# Design review: a minibinder against an N-acetyltransferase domain-containing protein

The target is an N-acetyltransferase domain-containing protein from Pseudomonadota.

Target sequence: MTLRPGWIEDAPALARAVAHECVAMKLARLPWPYDLVDAETFLAMPVARDEASCLIFAHDLSDAPILIGGCGIHRGDDGPEFGYWLTPAAWGRGYATEAGRAMLGIARWGLGHRRLTAHPHDDNPASARVLRKLGFIATGRHDARFSRARGGLVPSVGYAITLDDAEVEPPRMAA

Starting binder sequence: MPPPSAEELLRQAREAVEEFKANPQREGFKDVLMVELRRIFIAYAEELGLEATESAYNRFIEEVAPDLPELRSR

The two are predicted to dock like this:
């Protein structure tokens, strides 16, 4: 799989990939129902200097790369927060873990973060497994977090990871 | 500090590309560079009054990294 930033031209593919009720119900900030205007709005939003937003493309499901998900780093209440989603057809194939490793690298070397959080809903054990594979550790905190798709607060589990800088010097820090 | 000019943003993008090219492990840092180049391009497009589209980004990459077509968005 590969990551790249999204562009407005991606809106139709993004809307088709993400517009599943079972995906929206696992996310905090995704509206439901979801349509093309929502995808266009998301892709047009500014991305802050300490944030990142990428689309996930699979190369082994078709002759051409296909959009299968998204991942990013956004500002959360407890510091920078990792999040991801996959279209249902891409679940259970290791894509989330592979994409997550790439995004952790972006967070450490592109954004300069030393710690990330994540807050999967309690009823999303698949996301918790992905976070543990990436090296996140449960913090022991449980908070209610707002979900746009569910229209209310949803019990969620806190995770955090400390990013190690032992690997490689970054090619360039931000100016 | 005053906002950077379009010329300064081109210089920043070229410098980032040169640093990437000099890195012997550069394949592991392509994603990092693409996030940075998008950020620089958005600021550049704002300075010039351009719409920040994928096609305009790809033309920007042709200007700052003609020898690295893999930095273009697909």
């Amino acid at each position: 799989m590969t990551l790249r930033p999204g562009w407005i031209e991606d809106a139709p593919a993004l809307a088709r990939a993400v517009a599943h009720e079972c995906v929206a119900m696992k996310l905090a900030r995704l509206p439901w129902p979801y349509d093309l205007v929502d995808a266009e709005t998301f892709l047009a939003m500014p991305v802050a200097r300490d944030e990142a937003s990428c689309l996930i493309f699979a190369h082994d499901l078709s002759d051409a790369p296909i959009l299968i998900g998204g991942c990013g780093i956004h500002r959360g209440d407890d510091g920078p927060e990792f999040g991801y989603w996959l279209t249902p057809a891409a679940w259970g194939r290791g894509y989330a873990t592979e994409a997550g490793r790439a995004m952790l690298g972006i967070a450490r070397w592109g954004l300069g973060h030393r710690r990330l959080t994540a807050h999967p809903h309690d009823d999303n054990p698949a996301s918790a497994r992905v976070l543990r594979k990436l090296g996140f550790i449960a913090t022991g905190r449980h908070d209610a977090r707002f979900s746009r798709a569910r229209g209310g607060l949803v019990p969620s589990v806190g995770y955090a990871i400390t990013l190690d800088d032992a690997e490689v010097e970054p090619p360039r820090m931000a100016a | 500090m005053p906002p950077p000019s379009a010329e300064e943003l081109l210089r920043q993008a070229r410098e980032a590309v040169e640093e990437f090219k000099a890195n012997p492990q550069r394949e592991g840092f392509k994603d990092v560079l693409m996030v940075e180049l998008r950020r620089i391009f958005i600021a550049y497009a704002e300075e010039l009054g351009l719409e920040a589209t994928e096609s305009a980004y790809n033309r920007f990459i042709e200007e700052v990294a003609p020898d690295l077509p893999e930095l273009r968005s697909r």

All structures and binding outcomes here are computed predictions, not measurements.

## 1. S73→Y

Binder S73, in the C-terminal loop, rests against target W7 and hydrogen-bonds to it. Binding is modelled for S73→Y, which hurts it badly, so the starting design remains the parent. The tyrosine keeps both interactions and reaches target R4, but binder M34 loses contact with target P5. The larger ring may nudge the binder out of position.

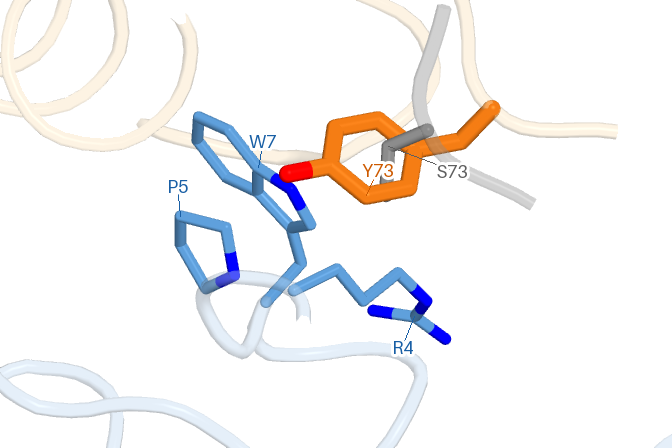
S73→Y beside target R4, P5 and W7, with the old side chain gray, the new one orange and target residues blue. Dashes in these pictures mark polar contacts in a single prediction; the text counts only contacts that most of the models share.

## 2. V35→D

Binder V35, on helix 2, sits against target I106. Variant V35→D behaves in prediction as a severely compromised binder and is dropped. No reliable bound arrangement emerges, plausibly because burying a carboxylate against a hydrophobic side chain is costly.

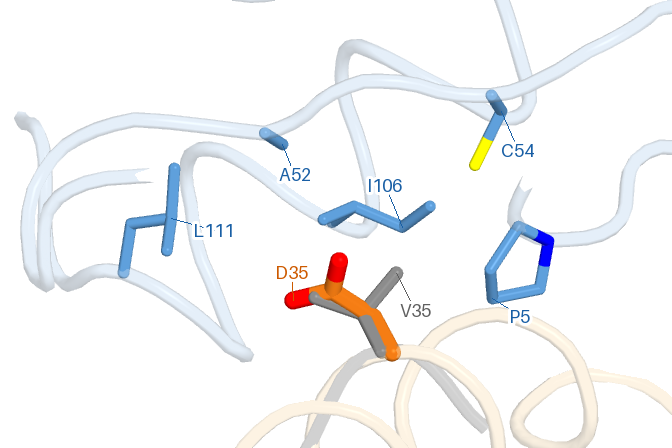
V35→D among target P5, A52, C54, I106 and L111.

## 3. V35→R

The same binder valine, next to target I106, now becomes arginine. In this candidate, predicted recognition of the target is far poorer than in the parent, and V35 stays. Again the binder cannot be placed with confidence. The failure of both charges suggests that the site needs a compact, nonpolar side chain.

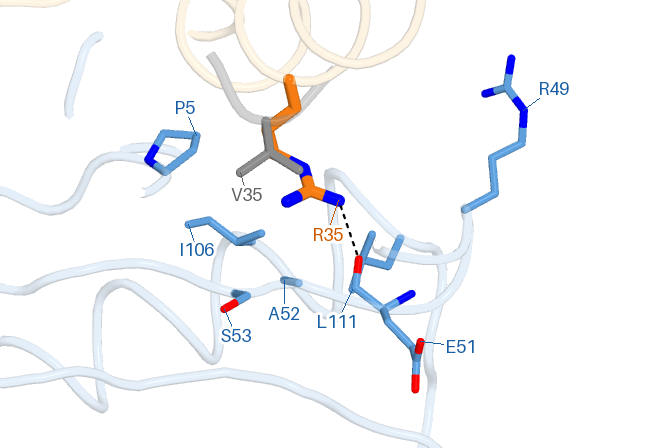
V35→R with nearby target residues including R49, E51, I106 and L111.

## 4. E54→D

On helix 3, binder E54 forms a salt bridge with target R4, touches W7 and makes a backbone hydrogen bond to E9, while lying near the negative charges of target E9 and D10. The binder with E54→D is a predicted hit comparable to the parent, which is retained.

Aspartate keeps the W7 contact and backbone bond and leans on E9, but loses the salt bridge. Binder S73 trades its hydrogen bond to target W7 for a backbone bond to R4. These changes may cancel, and the charge beside E9 remains.

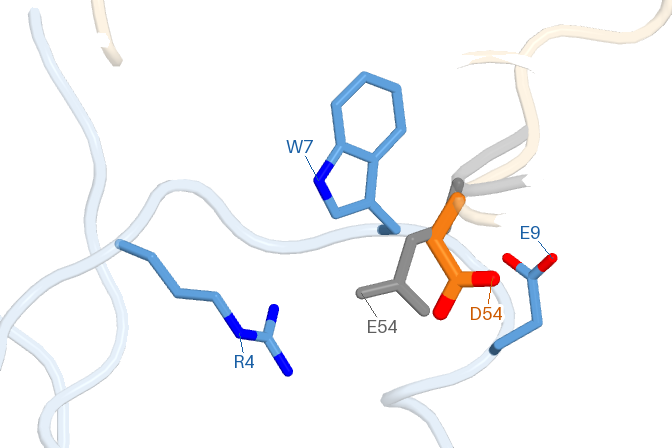
E54→D beside target R4, W7 and E9.

## 5. Y57→V

Binder Y57, on helix 3, lies against target W7. Evaluation of Y57→V predicts great harm to binding, and the swap is discarded. The candidate has no dependable pose. A short, branched valine probably cannot replace the broad surface that tyrosine offers the indole ring.

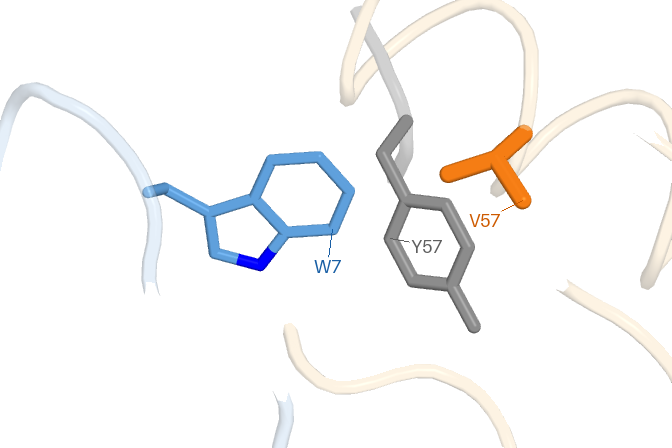
Y57→V beside target W7.

## 6. R39→K

Binder R39, on helix 2, presses against target R49, bringing positive charges together. Variant R39→K is predicted to behave as an improved binder and becomes the parent.

Lysine hydrogen-bonds to the backbone of target A48, R49 and E51, and binder R38 gains a bond to the backbone of target L43. The charge is unchanged, so shape is the likely explanation: a compact ammonium group may fit among the loop's carbonyls better than a broad guanidinium.

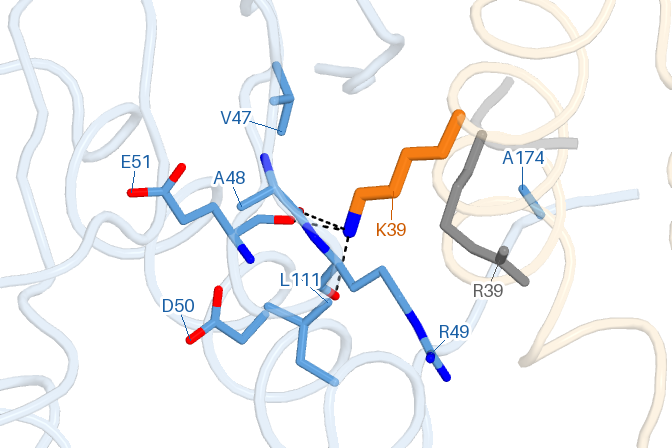
R39→K beside the target stretch from V47 to E51, with L111 and A174.

## 7. T53→D

Binder T53, in the loop before helix 3, only grazes target W7, I8 and E9. In the T53→D variant, computed recognition is about equal to the parent's, and threonine stays. Aspartate brings a like charge near target E9 at no evident cost, perhaps because water screens this peripheral position.

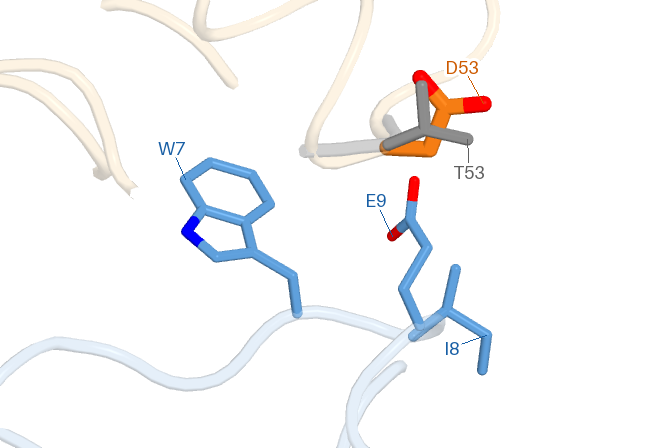
T53→D beside target W7, I8 and E9.

## 8. K39→A

The parent's K39 bonds to the backbone of target A48, R49 and E51. With K39→A, the binder is a much weaker predicted hit, so lysine is kept. Alanine makes no lasting contact with the target. This suggests that lysine contributes through its hydrogen bonds, beyond simply removing an awkward arginine.

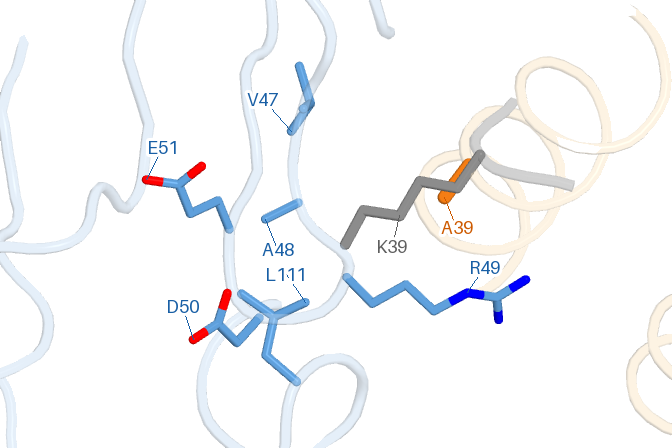
K39→A beside target V47 to E51 and L111.

## 9. Y57→I

This candidate replaces binder Y57, the neighbor of target W7, with isoleucine. Binding is computed for the swap, which hurts it sharply, and the parent stands. As with valine, no trustworthy pose results. Hydrophobicity alone seems insufficient, and the reach or flat face of the ring probably matters.

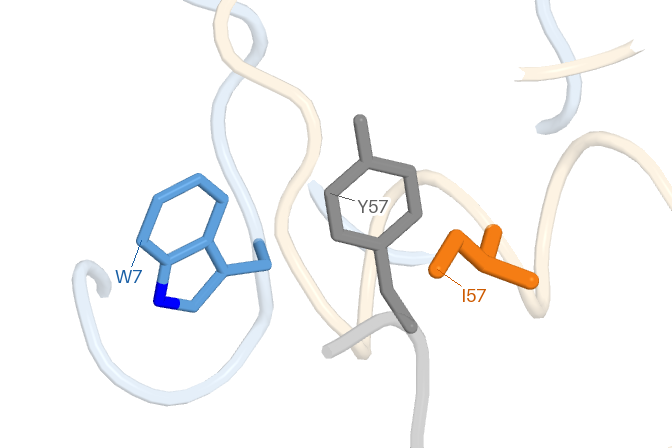
Y57→I beside target W7.

## 10. D31→N

Binder D31, on helix 2, contacts target I106. Variant D31→N behaves as a better binder in the modelling and is carried forward. Asparagine keeps that contact, and binder R74 gains a backbone hydrogen bond to target R4. A neutral amide is probably easier to accommodate beside isoleucine than a carboxylate of similar size.

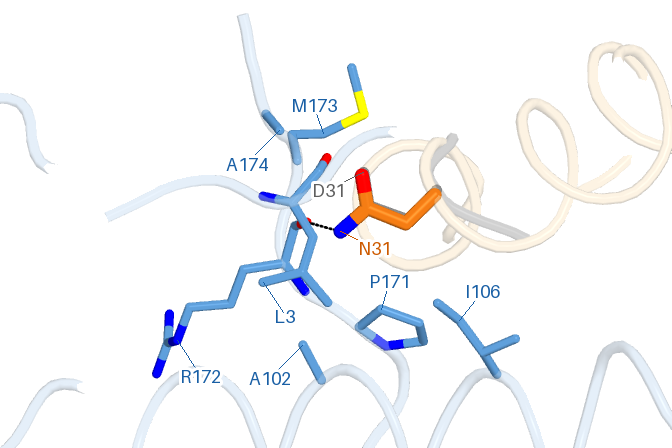
D31→N with target L3, A102, I106 and P171 to A174.

## 11. E27→L, A52→L and E70→K

Binder E27, on helix 2, and E70, in the terminal loop, have no consistent target contact, while binder loop residue A52 brushes target W7. With all three swapped, predicted recognition is far poorer than in the parent, and none is kept.

L27 still has no steady partner, L52 skims target W7 and I8, and K70 bonds to the backbone of target A175. Binder V32 gains contact with target G110, while binder R74 loses its bond to R4. These contacts do not explain so large a decline, and no single swap can be blamed.

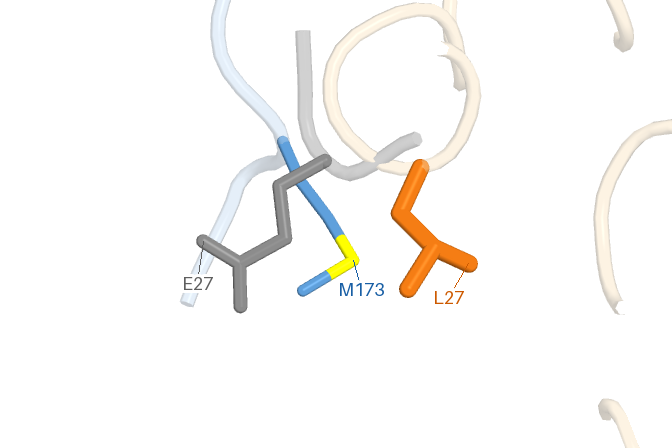
E27→L beside target M173.

## 12. F29→P, K30→G and V32→A

On binder helix 2, F29 touches target W109, V32 touches I106 and W109, and K30 has no regular partner. The binder with these swaps is a weaker predicted hit than the parent and is set aside.

P29 instead meets target M1 and T2, and G30 lightly brushes L3, A102 and I106. Binder A32 retains only I106, which binder N31 no longer reaches. Lost coverage of W109 may contribute, as may loosening of the helix by proline and glycine, but the effects cannot be separated.

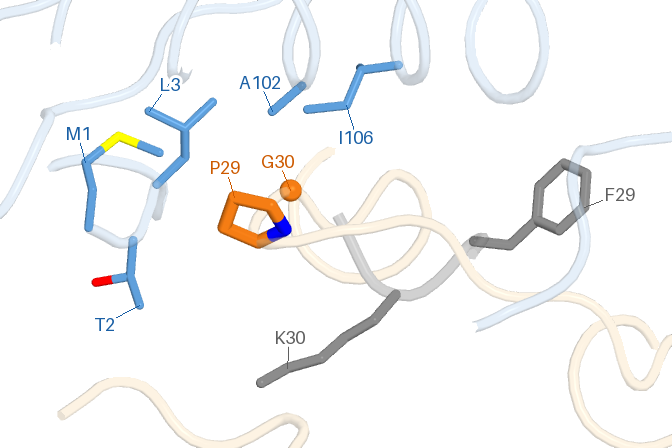
F29→P and K30→G, with the old binder overlaid on the new pose, near target M1, T2, L3, A102 and I106.

## 13. E54→D

In the parent carrying K39 and N31, E54 touches target W7 and makes a backbone bond to the like-charged E9, with no salt bridge to R4. Variant E54→D is predicted to behave much like the parent and is not adopted.

Aspartate keeps these interactions and also rests against E9. Binder S55 and R74 lose their backbone bonds to the target, while S73 swaps its hydrogen bond to target W7 for packing there and a backbone bond to R4. Side-chain length seems to matter little while position 54 stays acidic.

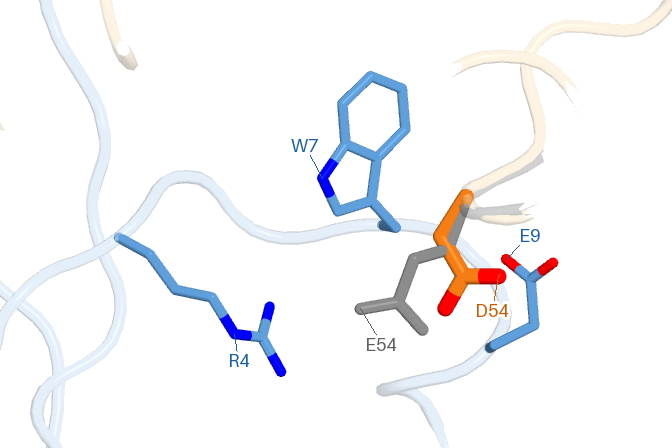
E54→D with target R4, W7 and E9.

## 14. E54→M

Binder E54, still against target W7 and near the charge of E9, now becomes methionine. Binding is modelled for this swap, which helps it, and the candidate becomes the parent.

Methionine preserves the W7 contact and the backbone bond to E9. Binder S73 gains packing against W7, although binder R38 loses its bond to target L43. Unlike aspartate, methionine removes the negative charge and offers the indole a flexible nonpolar chain, and either could account for the gain.

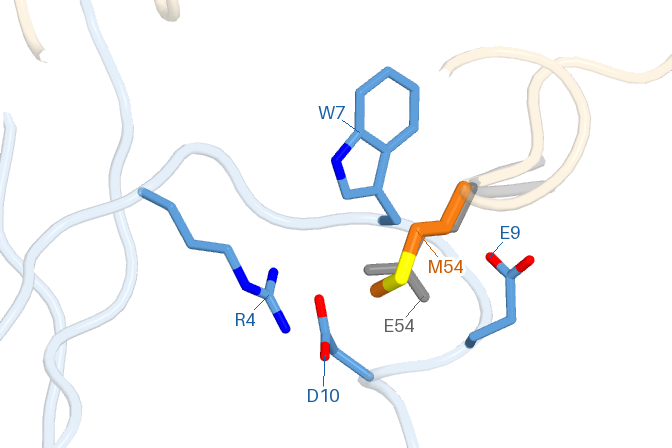
E54→M beside target R4, W7, E9 and D10.

## 15. R26→D, F29→L and V32→I

Binder loop residue R26 has no stable target contact, while F29 touches target W109 and P171, and V32 touches I106 and W109. In the combined variant, predicted recognition is improved over the parent, and all three swaps are kept.

D26 meets target P171 and bonds to the backbone of R172, L29 rests on M173, and I32 covers G110 as well as I106 and W109. Binder N23 also touches target R172 and bonds to its backbone. Binder R38 regains its bond to target L43, while S73 loses its packing against W7. Closer engagement of the target's tail and fuller packing on its helix are plausible causes, but no swap is tested alone.

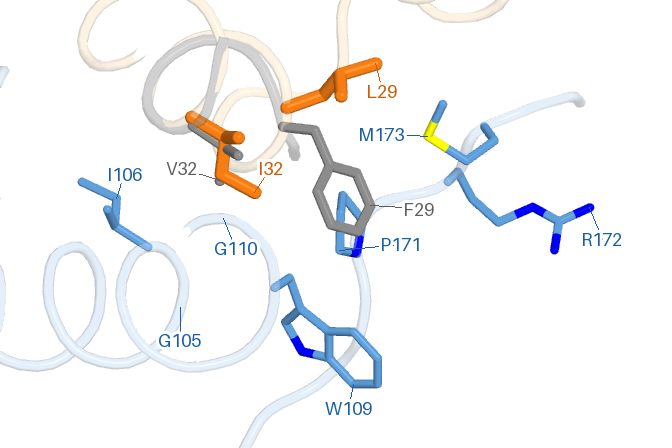
V32→I and F29→L among target G105, I106, W109, G110 and P171 to M173.

## The final design and what the target wants

The best design carries R26→D, F29→L, D31→N, V32→I, R39→K and E54→M. It is predicted to bind far better than the start, with a confidently modelled interface.

Final binder sequence: MPPPSAEELLRQAREAVEEFKANPQDEGLKNILMVELRKIFIAYAEELGLEATMSAYNRFIEEVAPDLPELRSR

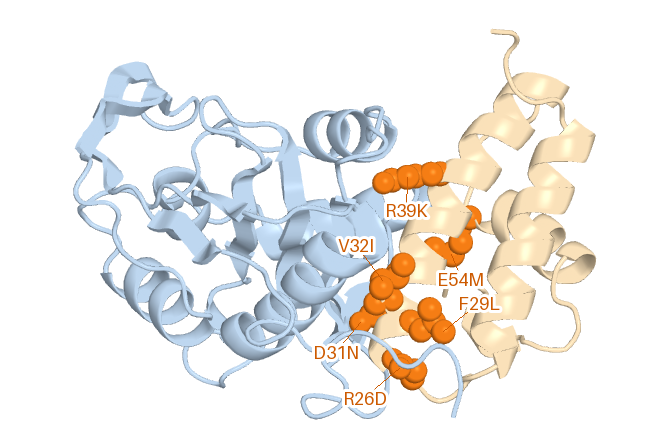
The final complex, with the target pale blue, the binder pale orange and side chains that differ from the start as orange spheres.

Around target I106 and W109, the predictions favor uncharged binder residues: compact valine at 35, a neutral amide at 31 and a branched hydrophobe at 32. Isoleucine there is supported only together with D26 and L29, which engage the target's tail.

Around target W7, they favor tyrosine at binder position 57, methionine over an acid at 54, and serine over tyrosine at 73. Binder M34, R38 and F41 also line the target's P5 to W7 stretch, though no swap tests them. For the target loop from A48 to E51, they favor lysine at binder position 39, donating hydrogen bonds to the backbone.

The predictions disfavor charge at binder position 35, valine or isoleucine at 57, alanine at 39, and the combination of proline, glycine and alanine early in helix 2. They also disfavor L27, L52 and K70 together, even though the residues replaced hardly contact the target.